The target is peptidyl-tRNA hydrolase, an enzyme that recycles tRNA by cleaving off unfinished peptides. Its binding site here consists of an exposed strand and the helices and loops around it, and the binder is a nanobody (VHH).

Target sequence: MDYKQVILVREDLKLTRGKMSAQASHASVGAVLKSHKDDIKKWQDCGMKKVVLKVKDLAELYSYKQKAEDAGLVCMLIIDAGHTHLEPNTVTCLGIGPDKVEKIDKVTGGLPLVN

Starting nanobody: EVQLVESGGGVVQPGGSLRLSCAASGFTFSKHLMYWYRQAAGIERELIASIVTPGEAAYVDSVKGRFTISRDNSENTMYLQMNSLRAEDTGLYYCASEPVGGGVYVDGRDRYWGQGTLVTVSS

Folding the sequences together gives this model.
Amino acid sequence: MDYKQVILVREDLKLTRGKMSAQASHASVGAVLKSHKDDIKKWQDCGMKKVVLKVKDLAELYSYKQKAEDAGLVCMLIIDAGHTHLEPNTVTCLGIGPDKVEKIDKVTGGLPLVN
Amino acid sequence: EVQLVESGGGVVQPGGSLRLSCAASGFTFSKHLMYWYRQAAGIERELIASIVTPGEAAYVDSVKGRFTISRDNSENTMYLQMNSLRAEDTGLYYCASEPVGGGVYVDGRDRYWGQGTLVTVSS
Repeated sequence: MDYKQVILVREDLKLTRGKMSAQASHASVGAVLKSHKDDIKKWQDCGMKKVVLKVKDLAELYSYKQKAEDAGLVCMLIIDAGHTHLEPNTVTCLGIGPDKVEKIDKVTGGLPLVN
Repeated sequence: EVQLVESGGGVVQPGGSLRLSCAASGFTFSKHLMYWYRQAAGIERELIASIVTPGEAAYVDSVKGRFTISRDNSENTMYLQMNSLRAEDTGLYYCASEPVGGGVYVDGRDRYWGQGTLVTVSS
């Protein structure tokens, strides 16, 4: 049984490599910390596979958040809090899973990889 | 205690407009993501619009261009301006909120709901 985690990143934000790495890391860790220990262990046994996919904008990100929640997948939405003050904040990415590949693919299997 | 109170619902003809309000109390309003959901009879509640900051909102395709979500953090109130209403927009409209933990994440564990305001678009 293959397990993976998916991270969705907004293409329209054009995040730098460093920012995207930090935000994707937030999404990965946050989703793992919310996950059931059995799913985490199975995912670790599969090498902690992660796939980073892109969505075009905030509306598409929220659409997938709803689809993932409806499918019973663990979700963690990440907000970049900024660096100078508490607002405005930017929604950047979404962590999904870890969970069975088949279950995750029903939700996100049509999305393109980040280049 | 957290309270979300919707108002502004009513009966309107197709093509008409309504403005919904959601008055919030019991939490730091500016630190919550805010949402509008709607529920038609016999159908699951659907997310229709969301807002993080006054300049960052998202909509589902069925309402895009017709509905505008906004928030006034100084008044602890979220709004939904609904224009060009259709019969399909009939339903119970809920506001909802989720706290942003640590300033960086939305956990989903503490989602709060209002009781809803009824919108009827009568042909």

Numbering is sequential along each chain and follows no antibody scheme. Target residues are marked as such, and all others belong to the binder. CDR3 runs along the strand at target M76 to I79 and meets helix residues K65 and E69 of the target, while CDR1 and CDR2 gather around target Y62.

All structures and binding effects here are computed, not measured. Each variant is made from and compared with the template, meaning the best design so far.

## Variant 1: E98Y

E98 in CDR3 forms a salt bridge with target K65 and lies near the like-charged target E69. If E98Y goes ahead, the template is predicted to remain the better binder. The tyrosine variant has no reliably modelled position on the target, possibly because the charge pair is gone.

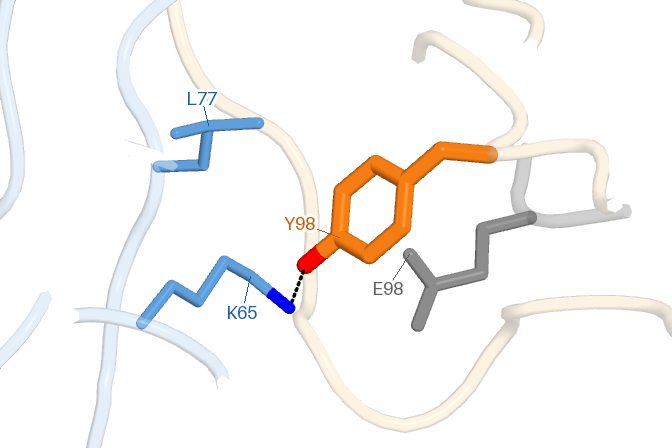
E98Y, with the old side chain gray, the new one orange, and target K65 and L77 blue. Dashes in these pictures mark polar contacts in a single prediction; only those that persist from model to model count as bonds in the text.

## Variant 2: V52G

V52 in CDR2 rests against target V91. Owing to V52G, the complex is predicted to strengthen greatly, and this variant becomes the template. Glycine makes no lasting contact itself, but V106 now meets target I79, and R109 hydrogen-bonds to the backbone of target K34 as D107 loses its bond to that residue. Removing the branched side chain may let the loops settle more comfortably.

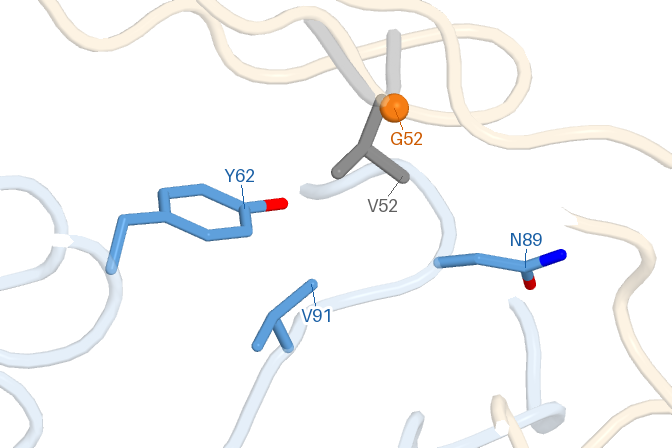
V52G beside target Y62, N89 and V91.

## Variant 3: S50F

S50 in CDR2 lies against target Y62. Put simply, S50F is expected to make the binder stick far less tightly. No dependable arrangement of the complex emerges, and the space beside the tyrosine is probably too narrow for another ring.

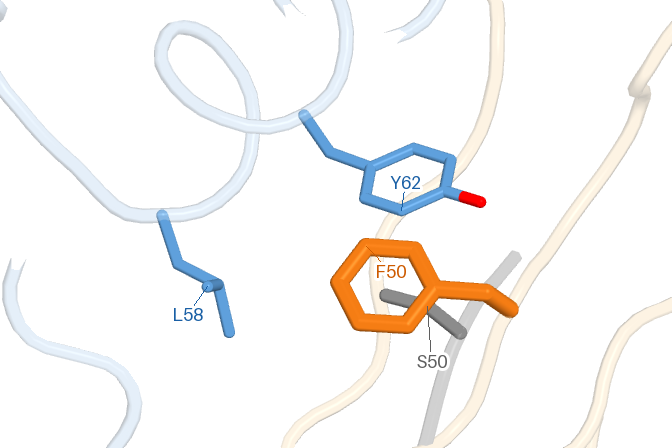
S50F with target L58 and Y62.

## Variant 4: P54E

P54 in CDR2 grazes target P88 and N89. If P54E goes ahead, the template is predicted to be much the better binder. The variant's placement is uncertain, though a long acidic side chain may be unwelcome near target E87.

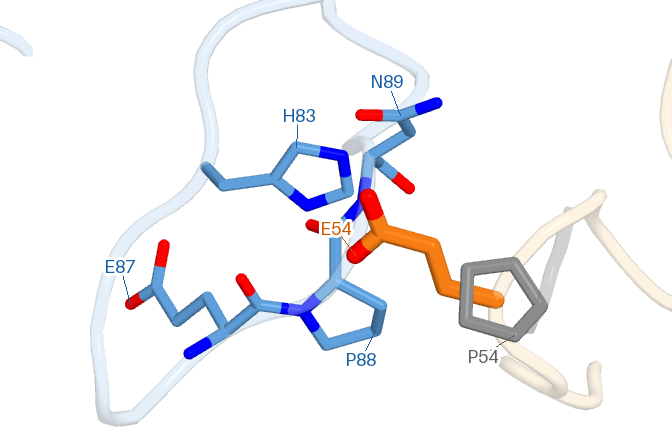
P54E laid onto the template's pose, with target H83, E87, P88 and N89.

## Variant 5: R109D

R109 in CDR3 hydrogen-bonds to the backbone of target K34. Owing to R109D, the modelled complex weakens sharply and has no clear geometry. A likely cause is that aspartate is short and cannot donate a hydrogen bond to a backbone carbonyl.

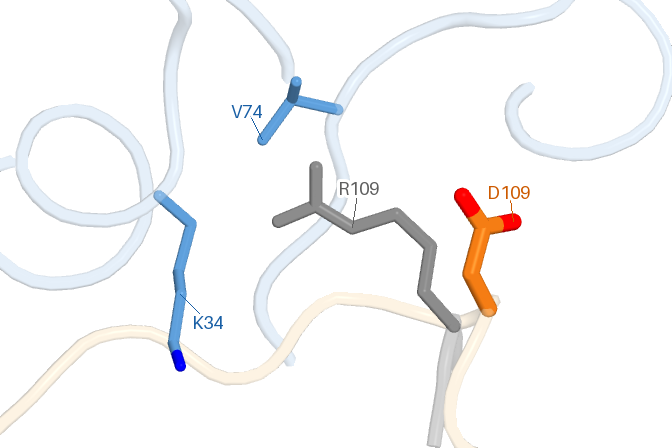
R109D laid onto the template's pose, with target K34 and V74.

## Variant 6: R109H

Histidine replaces the same arginine, which reaches the backbone of target K34. Put simply, R109H is predicted to loosen binding greatly. The variant cannot be placed reliably. Histidine can donate hydrogen bonds, so arginine's length or positive charge may be what matters.

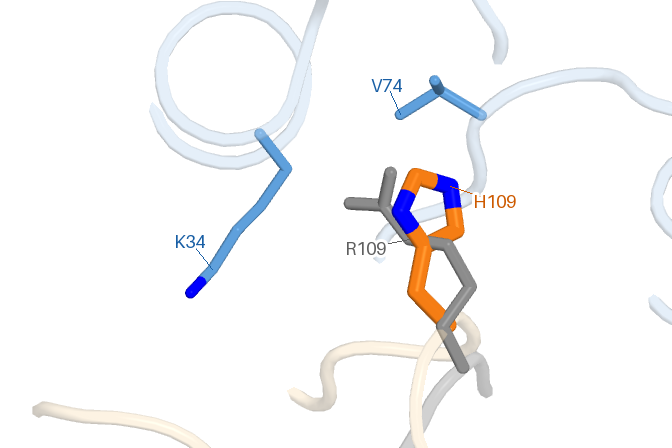
R109H near target K34 and V74.

## Variant 7: G108S

G108 in CDR3 only brushes target K65, E69 and C75. With G108S, the template is predicted to be outperformed, and the substitution is carried forward. Serine sits against target E69 and hydrogen-bonds to it. Filling this gap apparently outweighs losing the bond from framework Y37 to target Q66 and the contact of V106 with target I79.

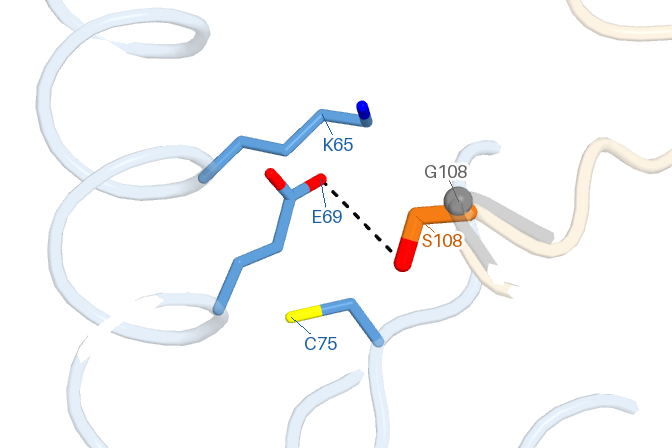
G108S with target K65, E69 and C75.

## Variant 8: D107Y

D107 in CDR3 leans on target M76. Owing to D107Y, the complex is predicted to weaken. Tyrosine touches target K34 and M76, and Y37 regains its bond to target Q66, but S108 and R109 lose their hydrogen bonds to the target. The ring may shift its neighbours in the loop.

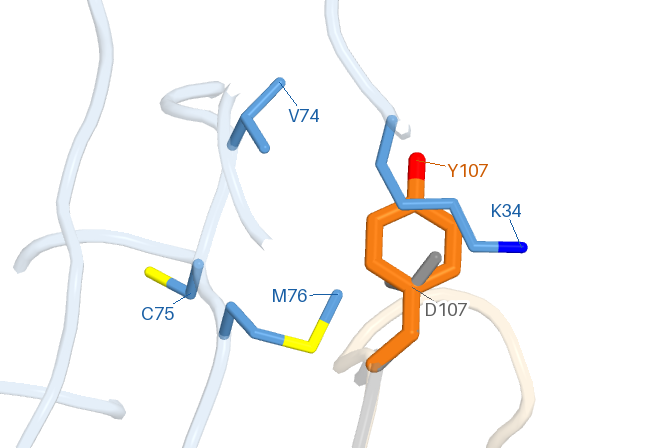
D107Y beside target K34, V74, C75 and M76.

## Variant 9: R111K

R111 in CDR3 forms a salt bridge with target E69, close to the positive target K65. Put simply, R111K is expected to make the binder hold less tightly. Lysine keeps the bridge, both it and Y37 bond to target Q66, and D107 pairs with target K34. S108 loses its bond to target E69, which may contribute, but the contacts do not clearly explain the decline.

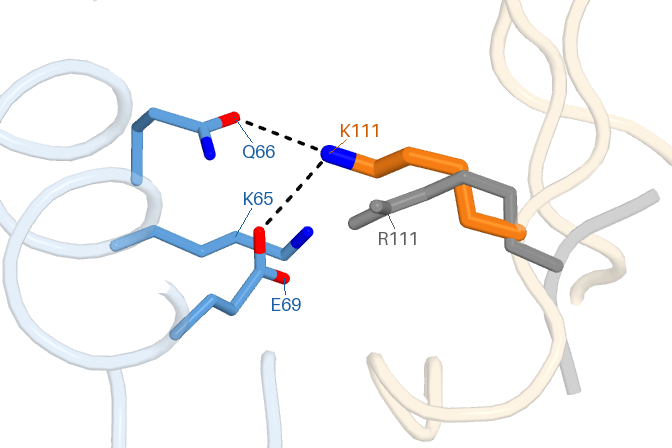
R111K with target K65, Q66 and E69.

## Variant 10: G103F

G103 in CDR3 makes glancing contact with target I79 and N89. If G103F goes ahead, the template is predicted to bind far better than the variant. No trustworthy pose results, perhaps because this part of the loop needs glycine's small size or backbone freedom.

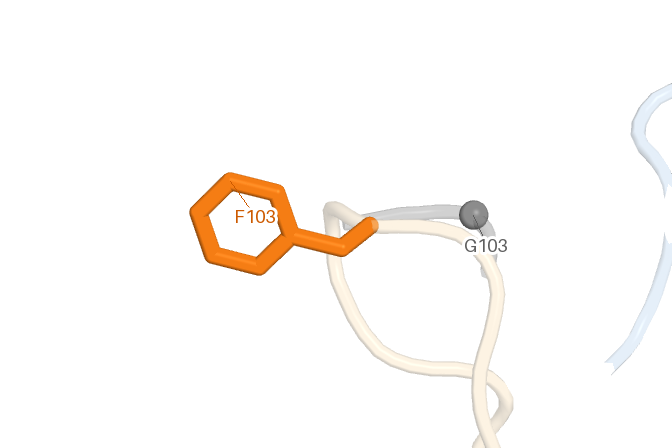
Close-up of G103F in the binder.

## Variant 11: P54N

In the current template, P54 rests on target P88 and N89. Owing to P54N, the computed complex strengthens, making this the new template. Asparagine contacts target E87 and N89 and hydrogen-bonds to the backbone of target P88 and N89. Its neutral amide offers bonds that proline's ring cannot, which probably explains the gain.

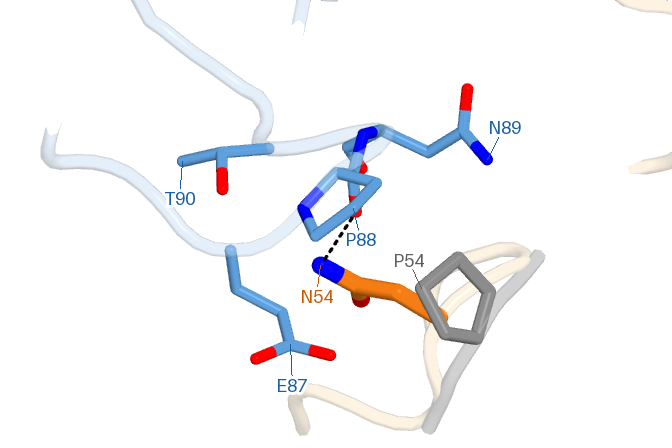
P54N beside target E87, P88, N89 and T90.

## Variant 12: R111L

Leucine replaces R111, the salt-bridge partner of target E69. Put simply, R111L makes predicted binding much weaker. Leucine finds no steady partner, and although V106 reaches target I79, L33 leaves that residue and D107 leaves target M76. E56 also nears the like-charged target D12. The salt bridge plausibly helps seat the whole binder.

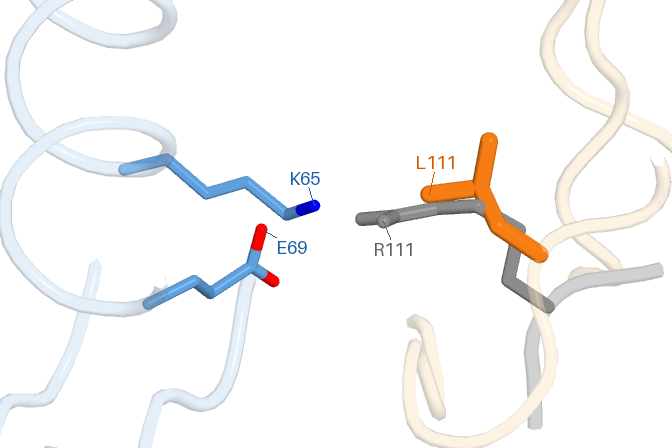
R111L with target K65 and E69.

## Variant 13: S108D

S108 touches and hydrogen-bonds to target E69. If S108D goes ahead, predicted binding roughly matches that of the template, which is retained. Aspartate still touches target E69 but trades the bond for a like-charge approach. A new salt bridge from D107 to target K34 and contact between V106 and target I79 may compensate.

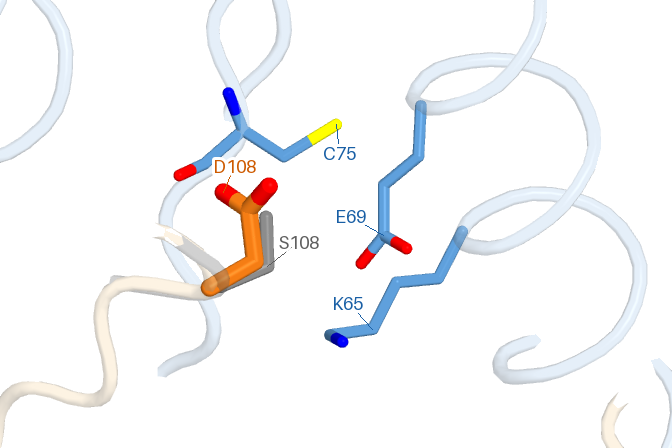
S108D near target K65, E69 and C75.

## Variant 14: N54T

N54 contacts target E87 and bonds to the backbone of target P88 and N89. Owing to N54T, the complex is expected to weaken. Threonine only skims target P88 and N89, while D107 and R109 gain contact with target K34. Its shorter, branched side chain probably cannot reach the backbone as the amide does.

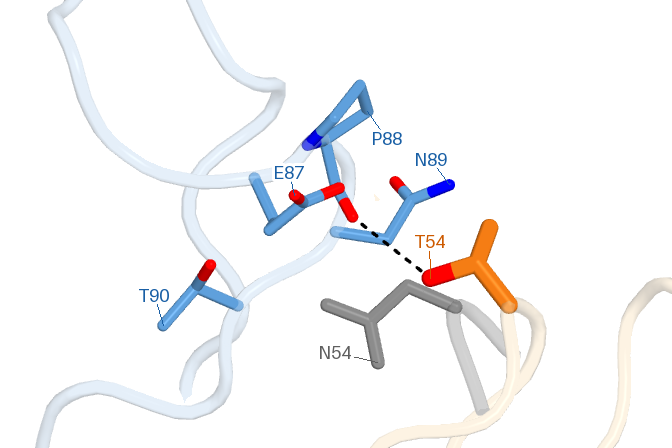
N54T with target E87, P88, N89 and T90.

## Variant 15: G103P

G103 now lightly touches target I79, A81 and N89. Put simply, G103P is predicted to make the binder stick far less tightly. Proline keeps only a faint contact with target I79. Together with G103F, this suggests that the loop needs a shape or close fit that glycine allows.

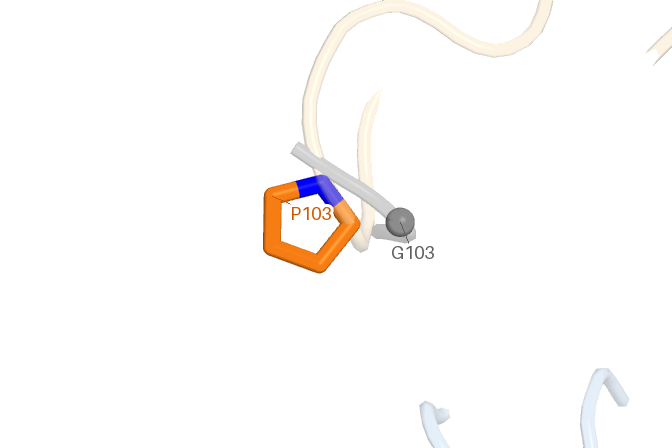
Close-up of G103P in the binder.

## Variant 16: Y35F

Y35 in CDR1 sits against target Y62. If Y35F goes ahead, the template is predicted to be about matched, so it stays. Phenylalanine preserves the contact, and D107 gains a salt bridge with target K34. The ring seems to matter more than its hydroxyl.

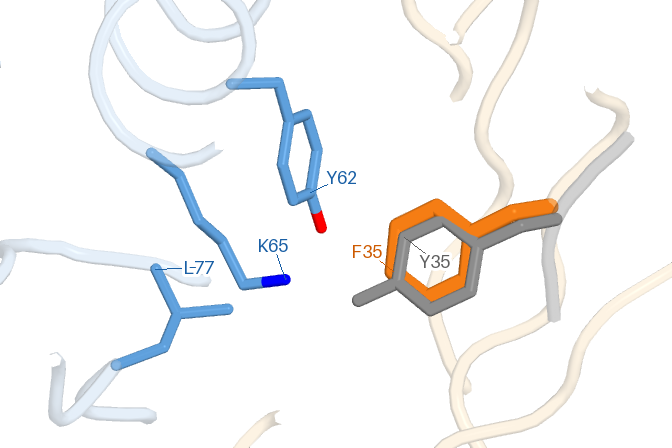
Y35F beside target Y62, K65 and L77.

## Variant 17: D107V

Valine replaces D107, which lies against target M76. Owing to D107V, the modelled complex weakens. Valine touches target K34 instead and Y37 meets target Q66, but the S108 and R109 hydrogen bonds disappear, as does the L33 contact with target I79. As with tyrosine, a more hydrophobic residue seems to disturb the loop.

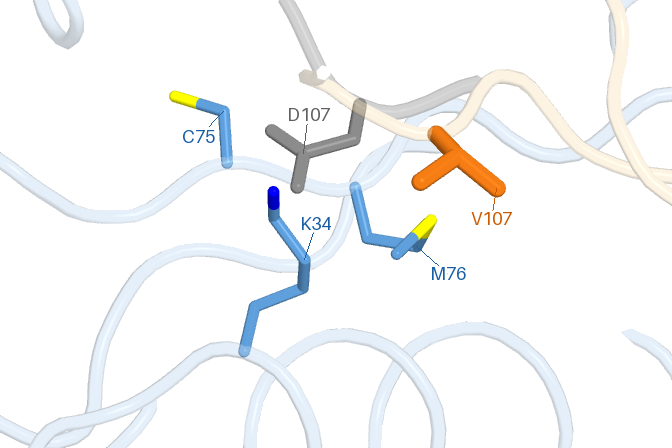
D107V with target K34, C75 and M76.

## Variant 18: V106I

V106 in CDR3 rests on target L77, and their backbones share a hydrogen bond. Put simply, V106I is expected to loosen binding. Isoleucine keeps both interactions and reaches target I79, while L33 loses that contact and D107 touches target K34. The extra methyl group may crowd an already snug patch.

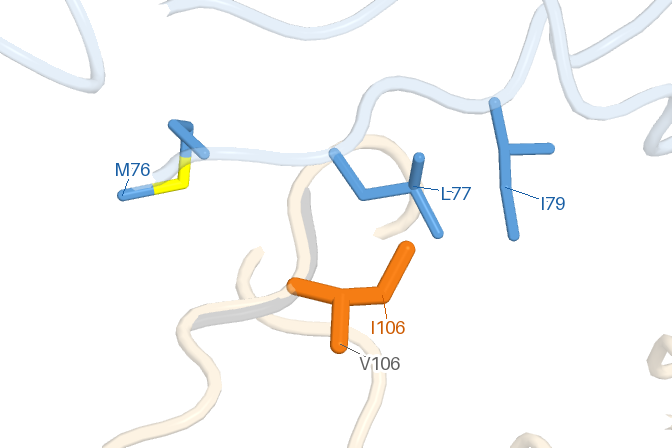
V106I beside target M76, L77 and I79.

## Variant 19: E98H

E98 still pairs with target K65, near target E69. If E98H goes ahead, the template is predicted to be by far the better binder. As with tyrosine, the pose is unresolved, which suggests that a ring cannot stand in for the negative charge.

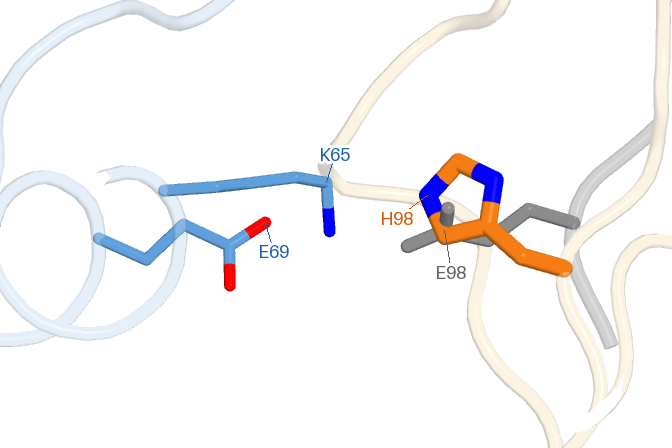
E98H with target K65 and E69.

## The best design and what the target favors

The best design carries V52G, G108S and P54N, and is predicted to bind far better than the start, with a confidently modelled interface.

Final nanobody: EVQLVESGGGVVQPGGSLRLSCAASGFTFSKHLMYWYRQAAGIERELIASIGTNGEAAYVDSVKGRFTISRDNSENTMYLQMNSLRAEDTGLYYCASEPVGGGVYVDSRDRYWGQGTLVTVSS

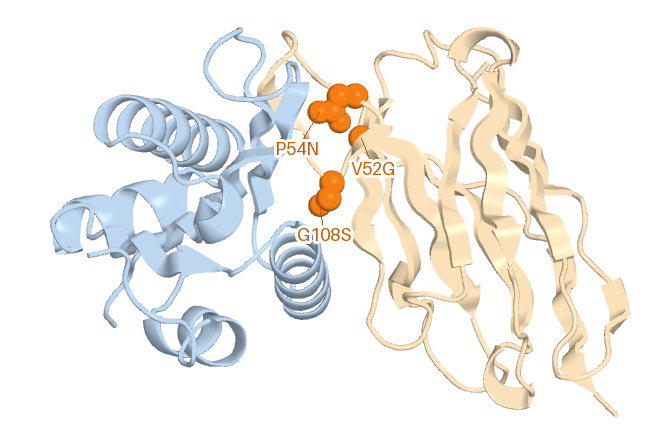
The whole final complex, with the target pale blue, the binder pale orange and the side chains that differ from the start as orange spheres.

The predictions favor a CDR3 that pairs backbone to backbone with the target strand, through V104 with target I79 and V106 with target L77. Valine suits position 106 better than isoleucine, and aspartate suits 107 better than tyrosine or valine. Target K65 and E69 call for opposite charges, supplied by E98 and R111, with arginine preferred to lysine. A small polar residue fits at 108, and the long R109 reaches the backbone of target K34.

Elsewhere they favor an aromatic ring at 35 and a small residue at 50 against target Y62, glycine at 52, and a neutral amide at 54 for the backbone of target P88 and N89. They argue against bulk at 50 or 52, bulk or rigidity at 103, glutamate at 54, and removing the positive charges at 109 and 111 or the negative charge at 98.